The target is a YlxR family protein from Clostridia, and the sequence used here may represent just one of its domains. The site spans helices, strands and loops, including the target's C-terminal end, and is rich in charged residues. The binder is an antibody Fv, numbered sequentially along each chain. All structures and effects on binding described here come from prediction, not from laboratory measurement.

Target sequence: MCVACRQMKEKKELIKVTKPKEGPIQIDETGKLPGRGAYVCKNPDCVKKAKKARGFERAFKCALPEDLYEKLDEVAKDG

Starting design: VH: QVQLVQSGAEVKKPGSSVKVSCKASGGLFSIRIYSWVRQAPGQGLEWMGGISVQYGTENYAQKFQGRVTITADESTSTAYMELSSLRSEDTAVYYCARHASGPFGGFGALKVWGQGTLVTVSS VL: AIRMTQSPSSVSASVGDRVTITCRASQGGSDSVAWYQQKPGRAPKLLISTGSRRQSGVPSRFSGGGSGRGFTLTISSLQLEDFATYYCQQDLKDLVTFGQGTKVEIK

This is the structural model for those sequences.
């Protein structure tokens, strides 16, 4: 489920962000990082909505690495 | 935008090794996935292996298992492929390529390609 | 290991022809098929990703289709610049496999 639009999507339509038990919250390109996952549509508009609504901060209940939303925007444009 | 620039052509003797570099421009090297693909003269594309820079995990085609080593250096945004025990049938153009951001749990298509590096193996 | 069988191996065609290339996977369950165009002396160029997603700058005459184990690339009206070799590619379980290629030649 996308943290911005709240729609259920296929894996191919989503970007995964993982909060590992140890280490930084990060984009998980392969989906292989162990930890708690949250998702946003692979769509720049959903990334912008997620940033505005603090979707990943709310999903993880913590602060994020400073440049996470900028990195997500780059990934969302890379199709 | 993103470009992949490979090291120059090489001529090698059988039994030696070759290491080809692939320098990426642009951001996000640390989360990208890179593959190496070769093409012998007049032949098709042959995937050799790839690396997930973020996870530090390599995957190799069975044919090359034990002879190929793929590495990445984040400080220079450069991927490397080393092929050992060279034979004449290893004469080929070697490409590096960056996967598009694919579905999580899988690789994306090969979106950005290097210019290719000709490796000639002859006695 | 997944094998991708591409057909035909070559086709002779004229400008304006409709050309269809097929690619069959030895094992189903992935729609992550990509199509590449390669001209002599050049690196391959990605045309289609994820079965049907046309890349930016790729003309609309190129379309991808199919699912399961059978996939197609169609060129609806062949142009002079389309004479090239085409490859399909699938990834499954972190392994990448190319088809053997289809050469599209001028008749």
């Amino acid at each position: 489920m996308c943290v911005a639009c709240r729609q259920m999507k296929e894996k191919k339509e989503l970007i995964k962000v993982t909060k590992p038990k140890e280490g930084p919250i990060q984009i998980d390109e392969t989906g292989k990082l162990p930890g708690r996952g949250a998702y946003v549509c692979k769509n720049p508009d959903c990334v912008k909505k997620a940033k505005k609504a603090r979707g990943f901060e709310r999903a993880f209940k913590c602060a994020l690495p400073e440049d996470l939303y900028e990195k997500l925007d780059e990934v969302a444009k890379d199709g | 935008q993103v470009q992949l620039v490979q090291s120059g052509a090489e001529v090698k003797k059988p039994g030696s090794s070759v290491k080809v570099s692939c320098k990426a421009s642009g951001g996000l090297f640390s989360i990208r996935i890179y593959s190496w693909v070769r093409q012998a003269p007049g032949q098709g594309l042959e995937w050799m292996g790839g690396i997930s820079v973020q996870y530090g995990t390599e995957n190799y085609a069975q044919k090359f298992q034990g002879r190929v080593t793929i590495t990445a250096d984040e400080s220079t945004s450069t991927a490397y492929m080393e092929l050992s025990s060279l034979r004449s049938e290893d004469t080929a153009v070697y490409y590096c390529a960056r996967h598009a951001s694919g579905p999580f749990g899988g690789f994306g298509a090969l979106k950005v390609w290097g210019q290719g590096t000709l490796v000639t193996v002859s006695s | 290991a997944i094998r991708m069988t591409q057909s035909p191996s070559s086709v002779s065609a004229s400008v304006g022809d409709r050309v269809t290339i097929t690619c069959r996977a030895s094992q189903g369950g992935s729609d992550s098929v990509a199509w590449y165009q390669q001209k002599p002396g050049r690196a391959p160029k990605l045309l289609i990703s994820t079965g049907s997603r046309r890349q930016s700058g790729v003309p609309s005459r190129f379309s991808g289709g199919g699912s399961g184990r059978g996939f197609t690339l169609t060129i609806s009206s062949l142009q002079l610049e389309d004479f090239a070799t085409y490859y399909c590619q699938q990834d499954l379980k972190d392994l990448v496999t190319f088809g053997q290629g289809t050469k599209v030649e001028i008749k």

Binder residues are marked heavy or light, and all others belong to the target. Each step edits the baseline, the best design so far.

Step 1 makes heavy P103->G and heavy G108->R, both in CDR-H3. Binding by this variant is predicted to surpass that of the starting design. Heavy P103 rests against K12, whereas the glycine forms a backbone hydrogen bond with strand residue L14, which proline's missing amide hydrogen and rigid ring may have prevented. Heavy R108 reaches the acidic E29 from a previously unengaged position, making a salt bridge and a hydrogen bond to its backbone. Either edit could account for the gain, and both enter the baseline.

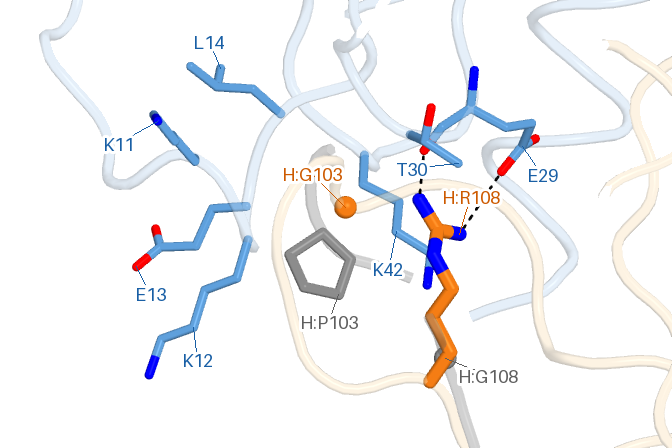
Heavy P103->G and G108->R near L14 and E29, with old side chains gray, new ones orange and target residues blue. Here and below, any dashes link polar atoms that lie close in one sampled model; the description keeps to bonds found in a majority of the models.

Step 2 combines heavy E58->A, heavy A100->R, heavy F104->W and light S32->D. Together they seem to enhance predicted affinity. In CDR-H3, heavy W104 covers much the same surface as the phenylalanine: K11, L14, K16, G31 and Y39. Heavy A100 only grazes D78, while the arginine hydrogen-bonds to the backbone of G79, despite nearing the positive K42. Light D32 in CDR-L1 gains a salt bridge with K12, and heavy position 58 in CDR-H2 has no lasting contact either way. The credit cannot be divided, and all four are kept.

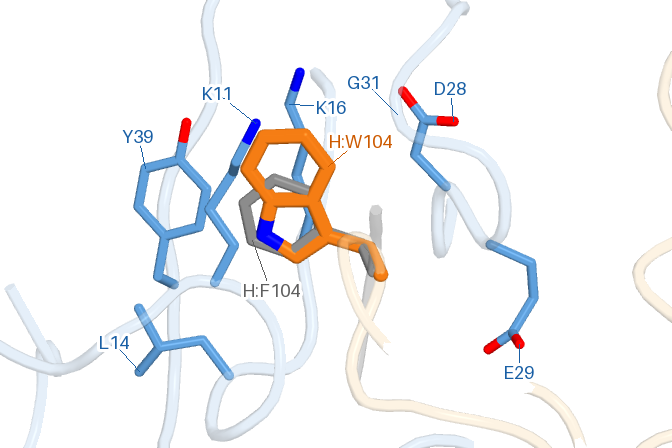
Heavy F104->W among K11, L14, K16, G31 and Y39.

Step 3 tries heavy G102->S in CDR-H3. According to the prediction, this variant binds worse than the baseline. The serine retains the backbone hydrogen bond to E29 and adds one from its hydroxyl. However, heavy G103 loses its bond to L14, and heavy W104 no longer packs there. This stretch may need glycine's flexibility to lie against the strand, so heavy G102 stays.

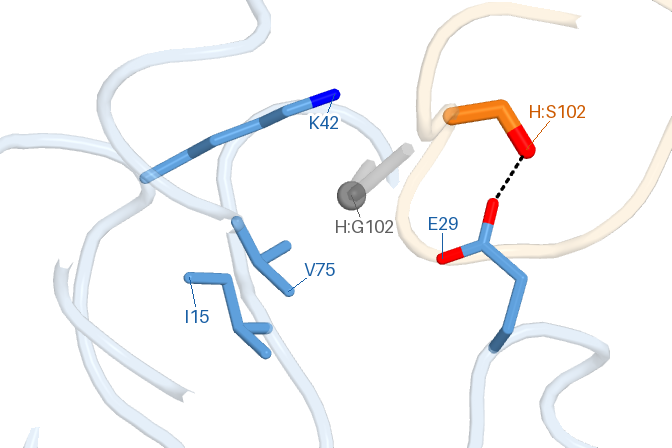
Heavy G102->S with I15, E29, K42 and V75.

Step 4 pairs heavy L28->F in CDR-H1 with heavy H99->Y in CDR-H3. Predicted binding trails that of the baseline. The leucine lies on helix residues K71 and E74, and the larger ring extends this contact to D67 and E70. Heavy position 99 stays clear of the target. Heavy G103 and W104 again lose those contacts with L14, so one edit or both may shift CDR-H3 unfavorably. Neither is retained.

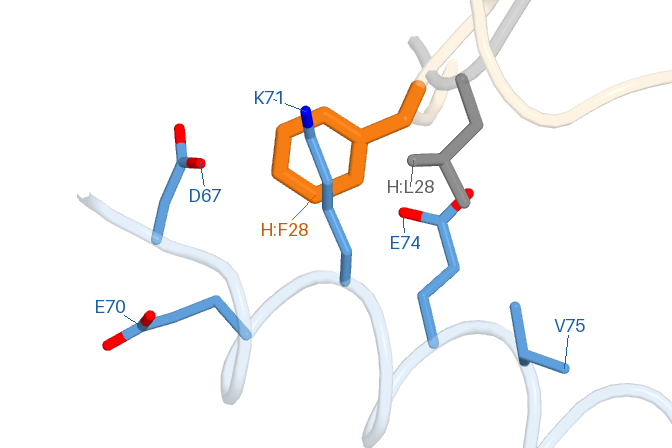
Heavy L28->F beside D67, E70, K71 and E74.

Step 5 makes heavy L28->I and heavy W104->R. The pair seems to diminish predicted affinity. The isoleucine still covers K71 and E74, but the arginine leaves the tryptophan's surface and packs only on K12. A positive charge may be unwelcome among K11, K12 and K16, although the isoleucine could also contribute. The baseline is unchanged.

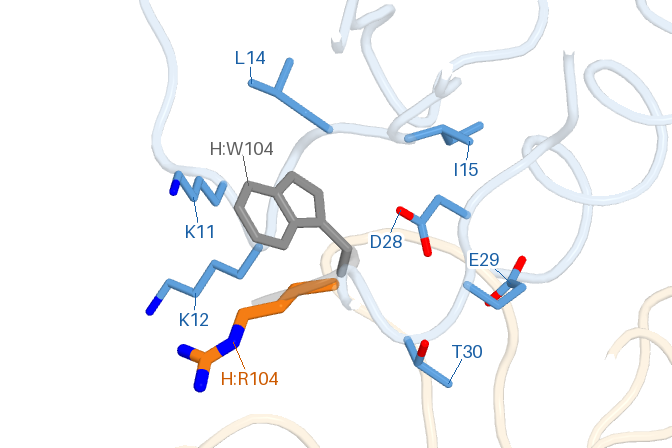
Heavy W104->R near K11, K12 and L14.

Step 6 combines heavy L28->V with heavy Y55->A in CDR-H2. According to the prediction, the variant binds worse than the baseline. Valine touches K71 but no longer E74. The tyrosine packs against K32 and L33 and hydrogen-bonds to their backbone, none of which the alanine does. Shortening either side chain could explain the decline, and both edits are dropped.

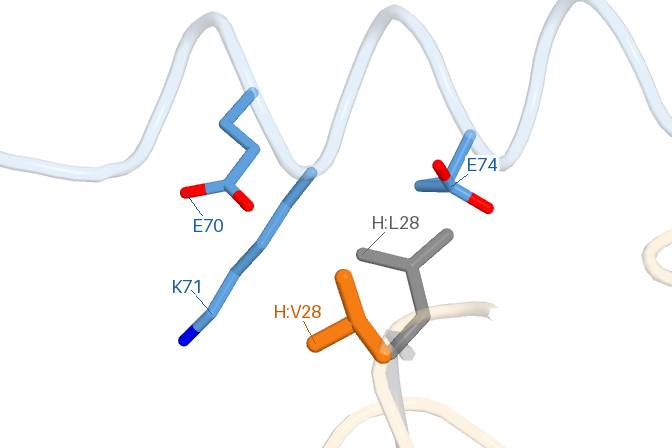
Heavy L28->V near K71 and E74, with the old binder laid onto the new pose.

Step 7 tests heavy S52->P in CDR-H2. Binding by this variant is predicted to exceed that of the baseline. The serine only brushes loop residue T30, while the proline ring packs against it. Proline offers a compact nonpolar surface and restricts the backbone, so it may also steady the loop that carries heavy Q54 to Q26, I27 and E29. Heavy P52 joins the baseline.

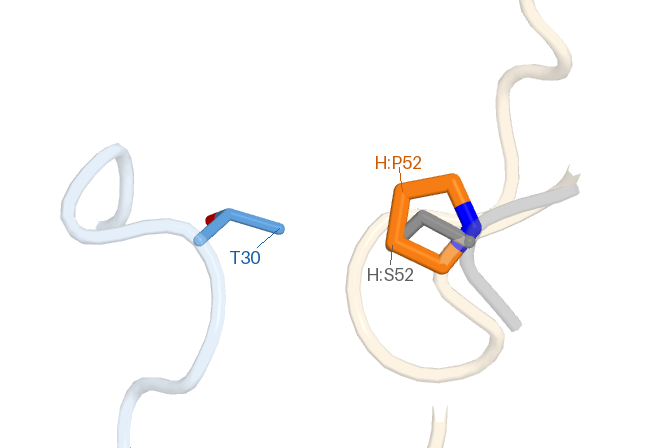
Heavy S52->P next to T30.

Step 8 tries heavy I31->V in CDR-H1. The edit seems to weaken predicted affinity. Isoleucine packs on I27 and E29, and valine, one carbon smaller, hardly reaches either. Heavy I33 picks up contact with E29, apparently without making up the difference. The position probably needs the longer nonpolar side chain, and heavy I31 stays.

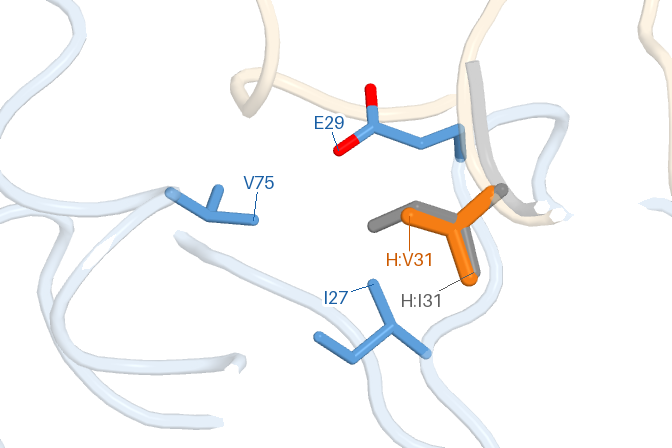
Heavy I31->V with I27, E29 and V75.

Step 9 makes heavy L28->Q. According to the prediction, this variant binds far worse than the baseline. Glutamine hydrogen-bonds to E74 and to the backbone of K71, but gives up the leucine's packing on E74. Heavy R108 also loses its bond to the E29 backbone. Exposed hydrogen bonds compete with water, and the carbon stems of these charged helix residues may be better served by leucine, which is retained.

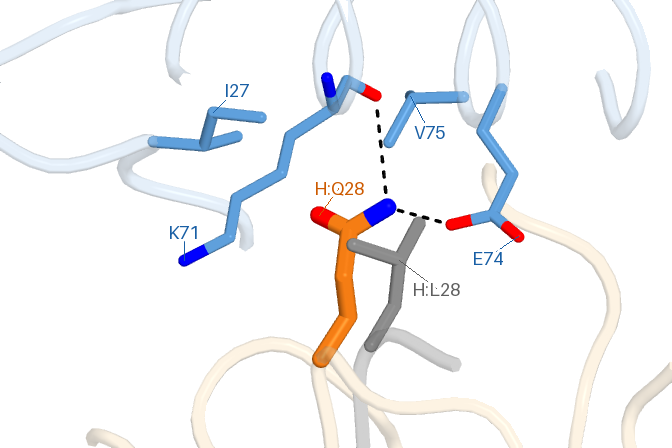
Heavy L28->Q beside K71 and E74.

Step 10 tests heavy K111->I in CDR-H3. Predicted binding surpasses that of the baseline. The lysine packs on D78, but its original salt bridge there has been absent from the baseline since step 2. Isoleucine packs on the terminal G79 instead, and heavy R100 gains packing on K42. Removing an unpaired charge from a loop already rich in arginine may help it settle. Heavy I111 is carried forward.

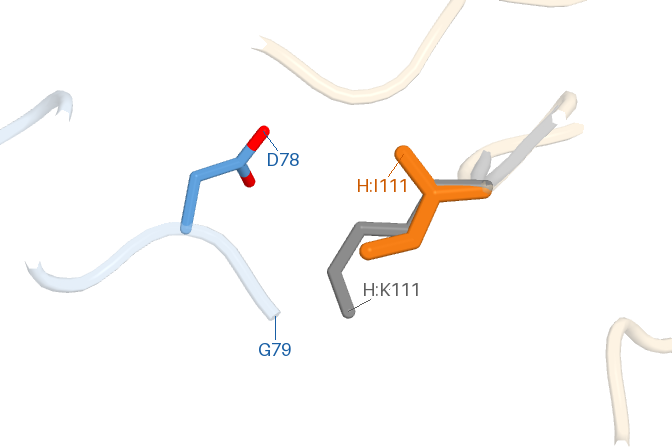
Heavy K111->I near D78 and G79.

Step 11 pairs heavy L28->I with heavy R100->L. These edits seem to lower predicted affinity. The isoleucine preserves contact with K71 and E74. Heavy L100 packs on D78, giving up the arginine's packing on K42 and G79 and its hydrogen bond to G79. Heavy R108 also leaves E29 and ends up near the like-charged K42. The arginine at heavy 100 may help position the loop, but its effect is not isolated. Both edits are discarded.

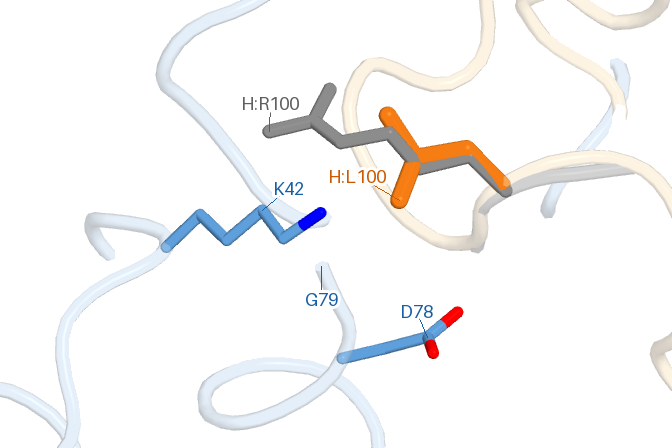
Heavy R100->L with K42, D78 and G79.

Step 12 tries heavy I31->L. According to the prediction, this variant binds about as well as the baseline. Leucine holds on to I27 and exchanges contact with E29 for contact with K71. Taken with the valine result, this suggests that size matters more here than the position of the branch. With no clear gain, heavy I31 remains.

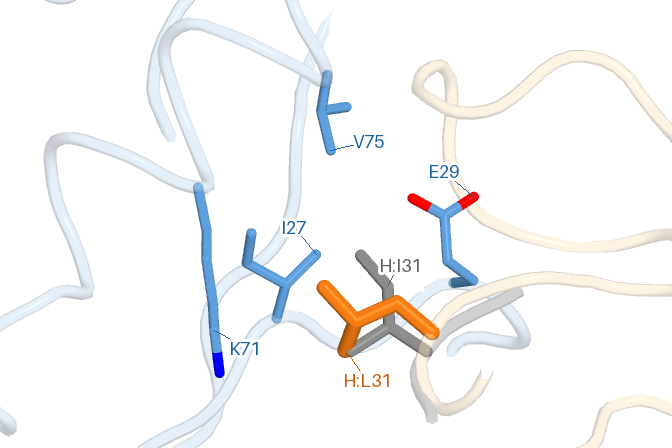
Heavy I31->L among I27, E29 and K71.

Step 13 combines heavy P52->L with the reversion heavy I111->K. Binding is predicted to fall far behind that of the baseline. Leucine still packs on T30 but lacks proline's backbone restraint. The lysine returns from G79 to D78, and heavy R100 loses its packing on K42. This undoes step 10, though the contacts do not show how much the leucine adds to the loss. The baseline stands.

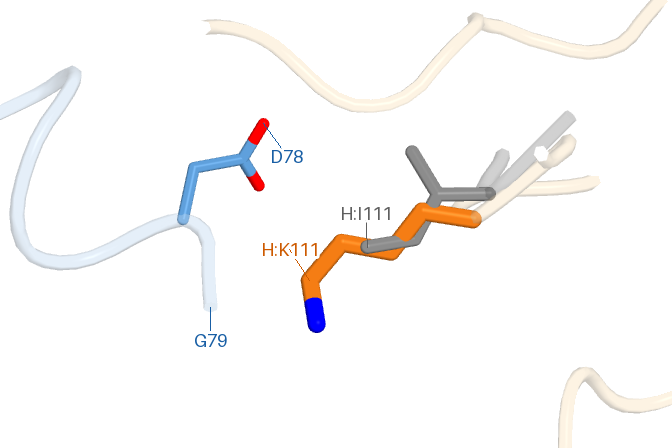
Heavy I111->K near D78 and G79.

Step 14 makes heavy S101->L in CDR-H3. The edit seems to leave predicted affinity intact. Leucine loses the serine's side-chain hydrogen bond to D78 but keeps the backbone bonds to K42 and D78. It still packs on V75 and D78, and now reaches E29 too. The extra packing may offset the missing hydroxyl. The baseline keeps heavy S101.

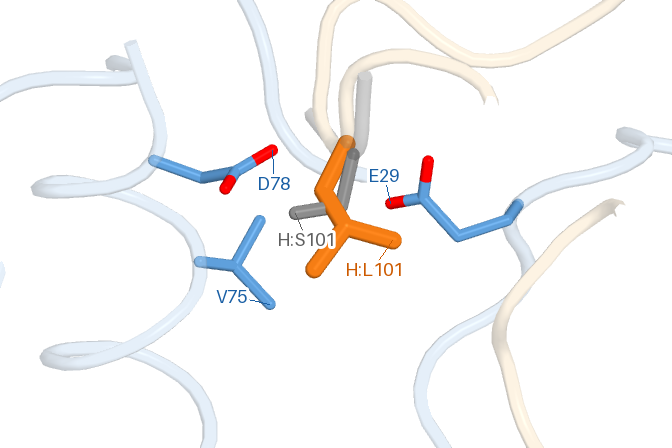
Heavy S101->L with E29, V75 and D78.

Step 15 tests heavy R32->Y in CDR-H1. According to the prediction, the variant binds far worse than the baseline. The arginine only skims E74, whereas tyrosine hydrogen-bonds to it. Meanwhile heavy I31 loses contact with I27, and heavy R108 loses its salt bridge and hydrogen bond with E29. The rigid ring may disturb the fit of the surrounding loops, and the edit is dropped.

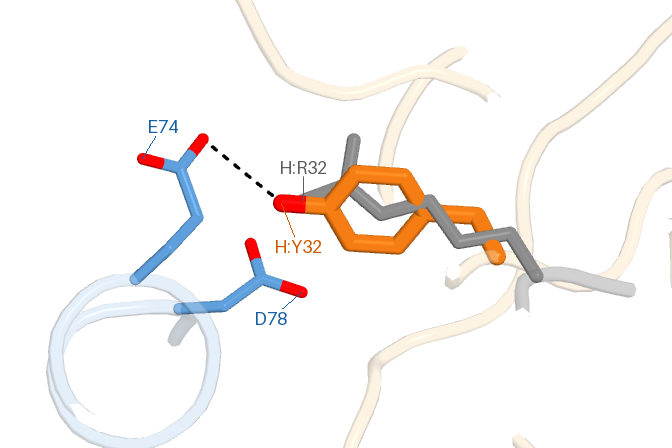
Heavy R32->Y near E74 and D78.

Step 16 tries heavy W104->G. Predicted binding resembles that of the baseline. All the ring's packing disappears, but the glycine makes backbone hydrogen bonds with K11 and L14, and light D32 regains its salt bridge with K12. These may compensate, so the arginine's possible harm in step 5 would lie more in what it adds than in the missing ring. Heavy R108 releases E29 here too, so that loss alone is unlikely to explain step 15. Heavy W104 stays.

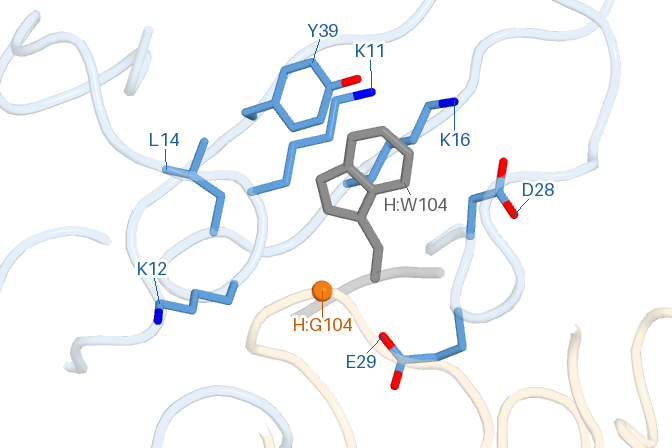
Heavy W104->G near K11, L14, K16 and Y39.

Step 17 pairs heavy R32->L with light L92->Y in CDR-L3. The pair seems to leave predicted affinity about where it was. Heavy L32 gives up the arginine's faint contact with E74, and light position 92 makes no lasting contact before or after. This suggests that the penalty in step 15 comes from introducing tyrosine more than from losing arginine. Neither edit is adopted.

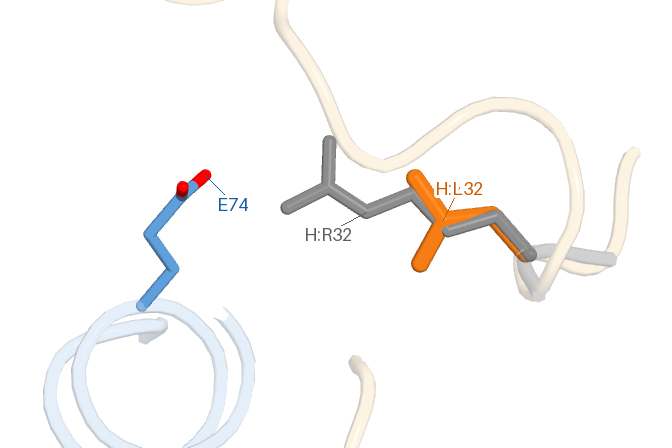
Heavy R32->L near E74.

The best design overall is the one from step 10. It carries heavy S52->P, E58->A, A100->R, P103->G, F104->W, G108->R and K111->I, plus light S32->D. It is predicted to bind far better than the starting design, and its interface is modelled with confidence.

Final design: VH: QVQLVQSGAEVKKPGSSVKVSCKASGGLFSIRIYSWVRQAPGQGLEWMGGIPVQYGTANYAQKFQGRVTITADESTSTAYMELSSLRSEDTAVYYCARHRSGGWGGFRALIVWGQGTLVTVSS VL: AIRMTQSPSSVSASVGDRVTITCRASQGGSDDVAWYQQKPGRAPKLLISTGSRRQSGVPSRFSGGGSGRGFTLTISSLQLEDFATYYCQQDLKDLVTFGQGTKVEIK

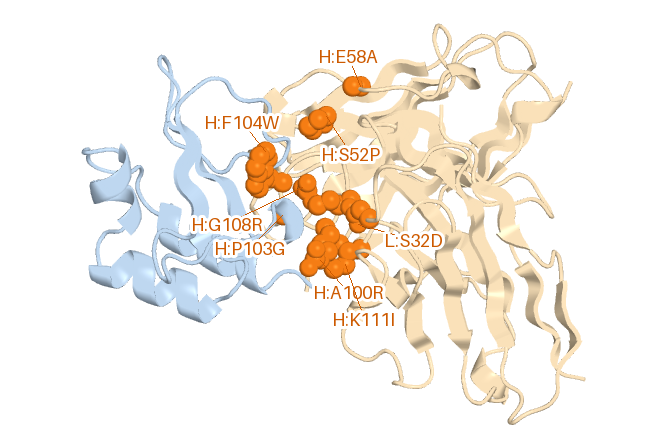
The final complex, with the target pale blue, the binder pale orange and side chains that differ from the start as orange spheres.

Against this target, the predictions favor an interface carried mainly by CDR-H3, with flexible glycines at heavy 102 and 103 whose backbones meet E29 and L14. Heavy R108 pairs with E29, heavy R98 with D78, and heavy R100 bonds to G79, although none of these arginines is tested alone. Heavy 101 accepts serine or leucine, both keeping the backbone bonds to K42 and D78. Heavy 104 accepts tryptophan or glycine beside the lysine-rich patch.

Around that loop, the predictions favor nonpolar side chains that fit closely: leucine at heavy 28 on K71 and E74, isoleucine or leucine at heavy 31 on I27, proline at heavy 52 on T30, and isoleucine at heavy 111 on G79. Heavy Q54 and light R53 supply further hydrogen bonds, and light D94 a salt bridge to K32, but these positions are never varied.

The predictions disfavor glutamine at heavy 28, valine at heavy 31, tyrosine at heavy 32, serine at heavy 102 and lysine at heavy 111. Arginine at heavy 104 and alanine at heavy 55 are suspect, though seen only alongside other edits. On this charged surface, an added hydrogen bond does not by itself improve predicted binding, particularly when it comes at the cost of nearby packing or backbone pairing.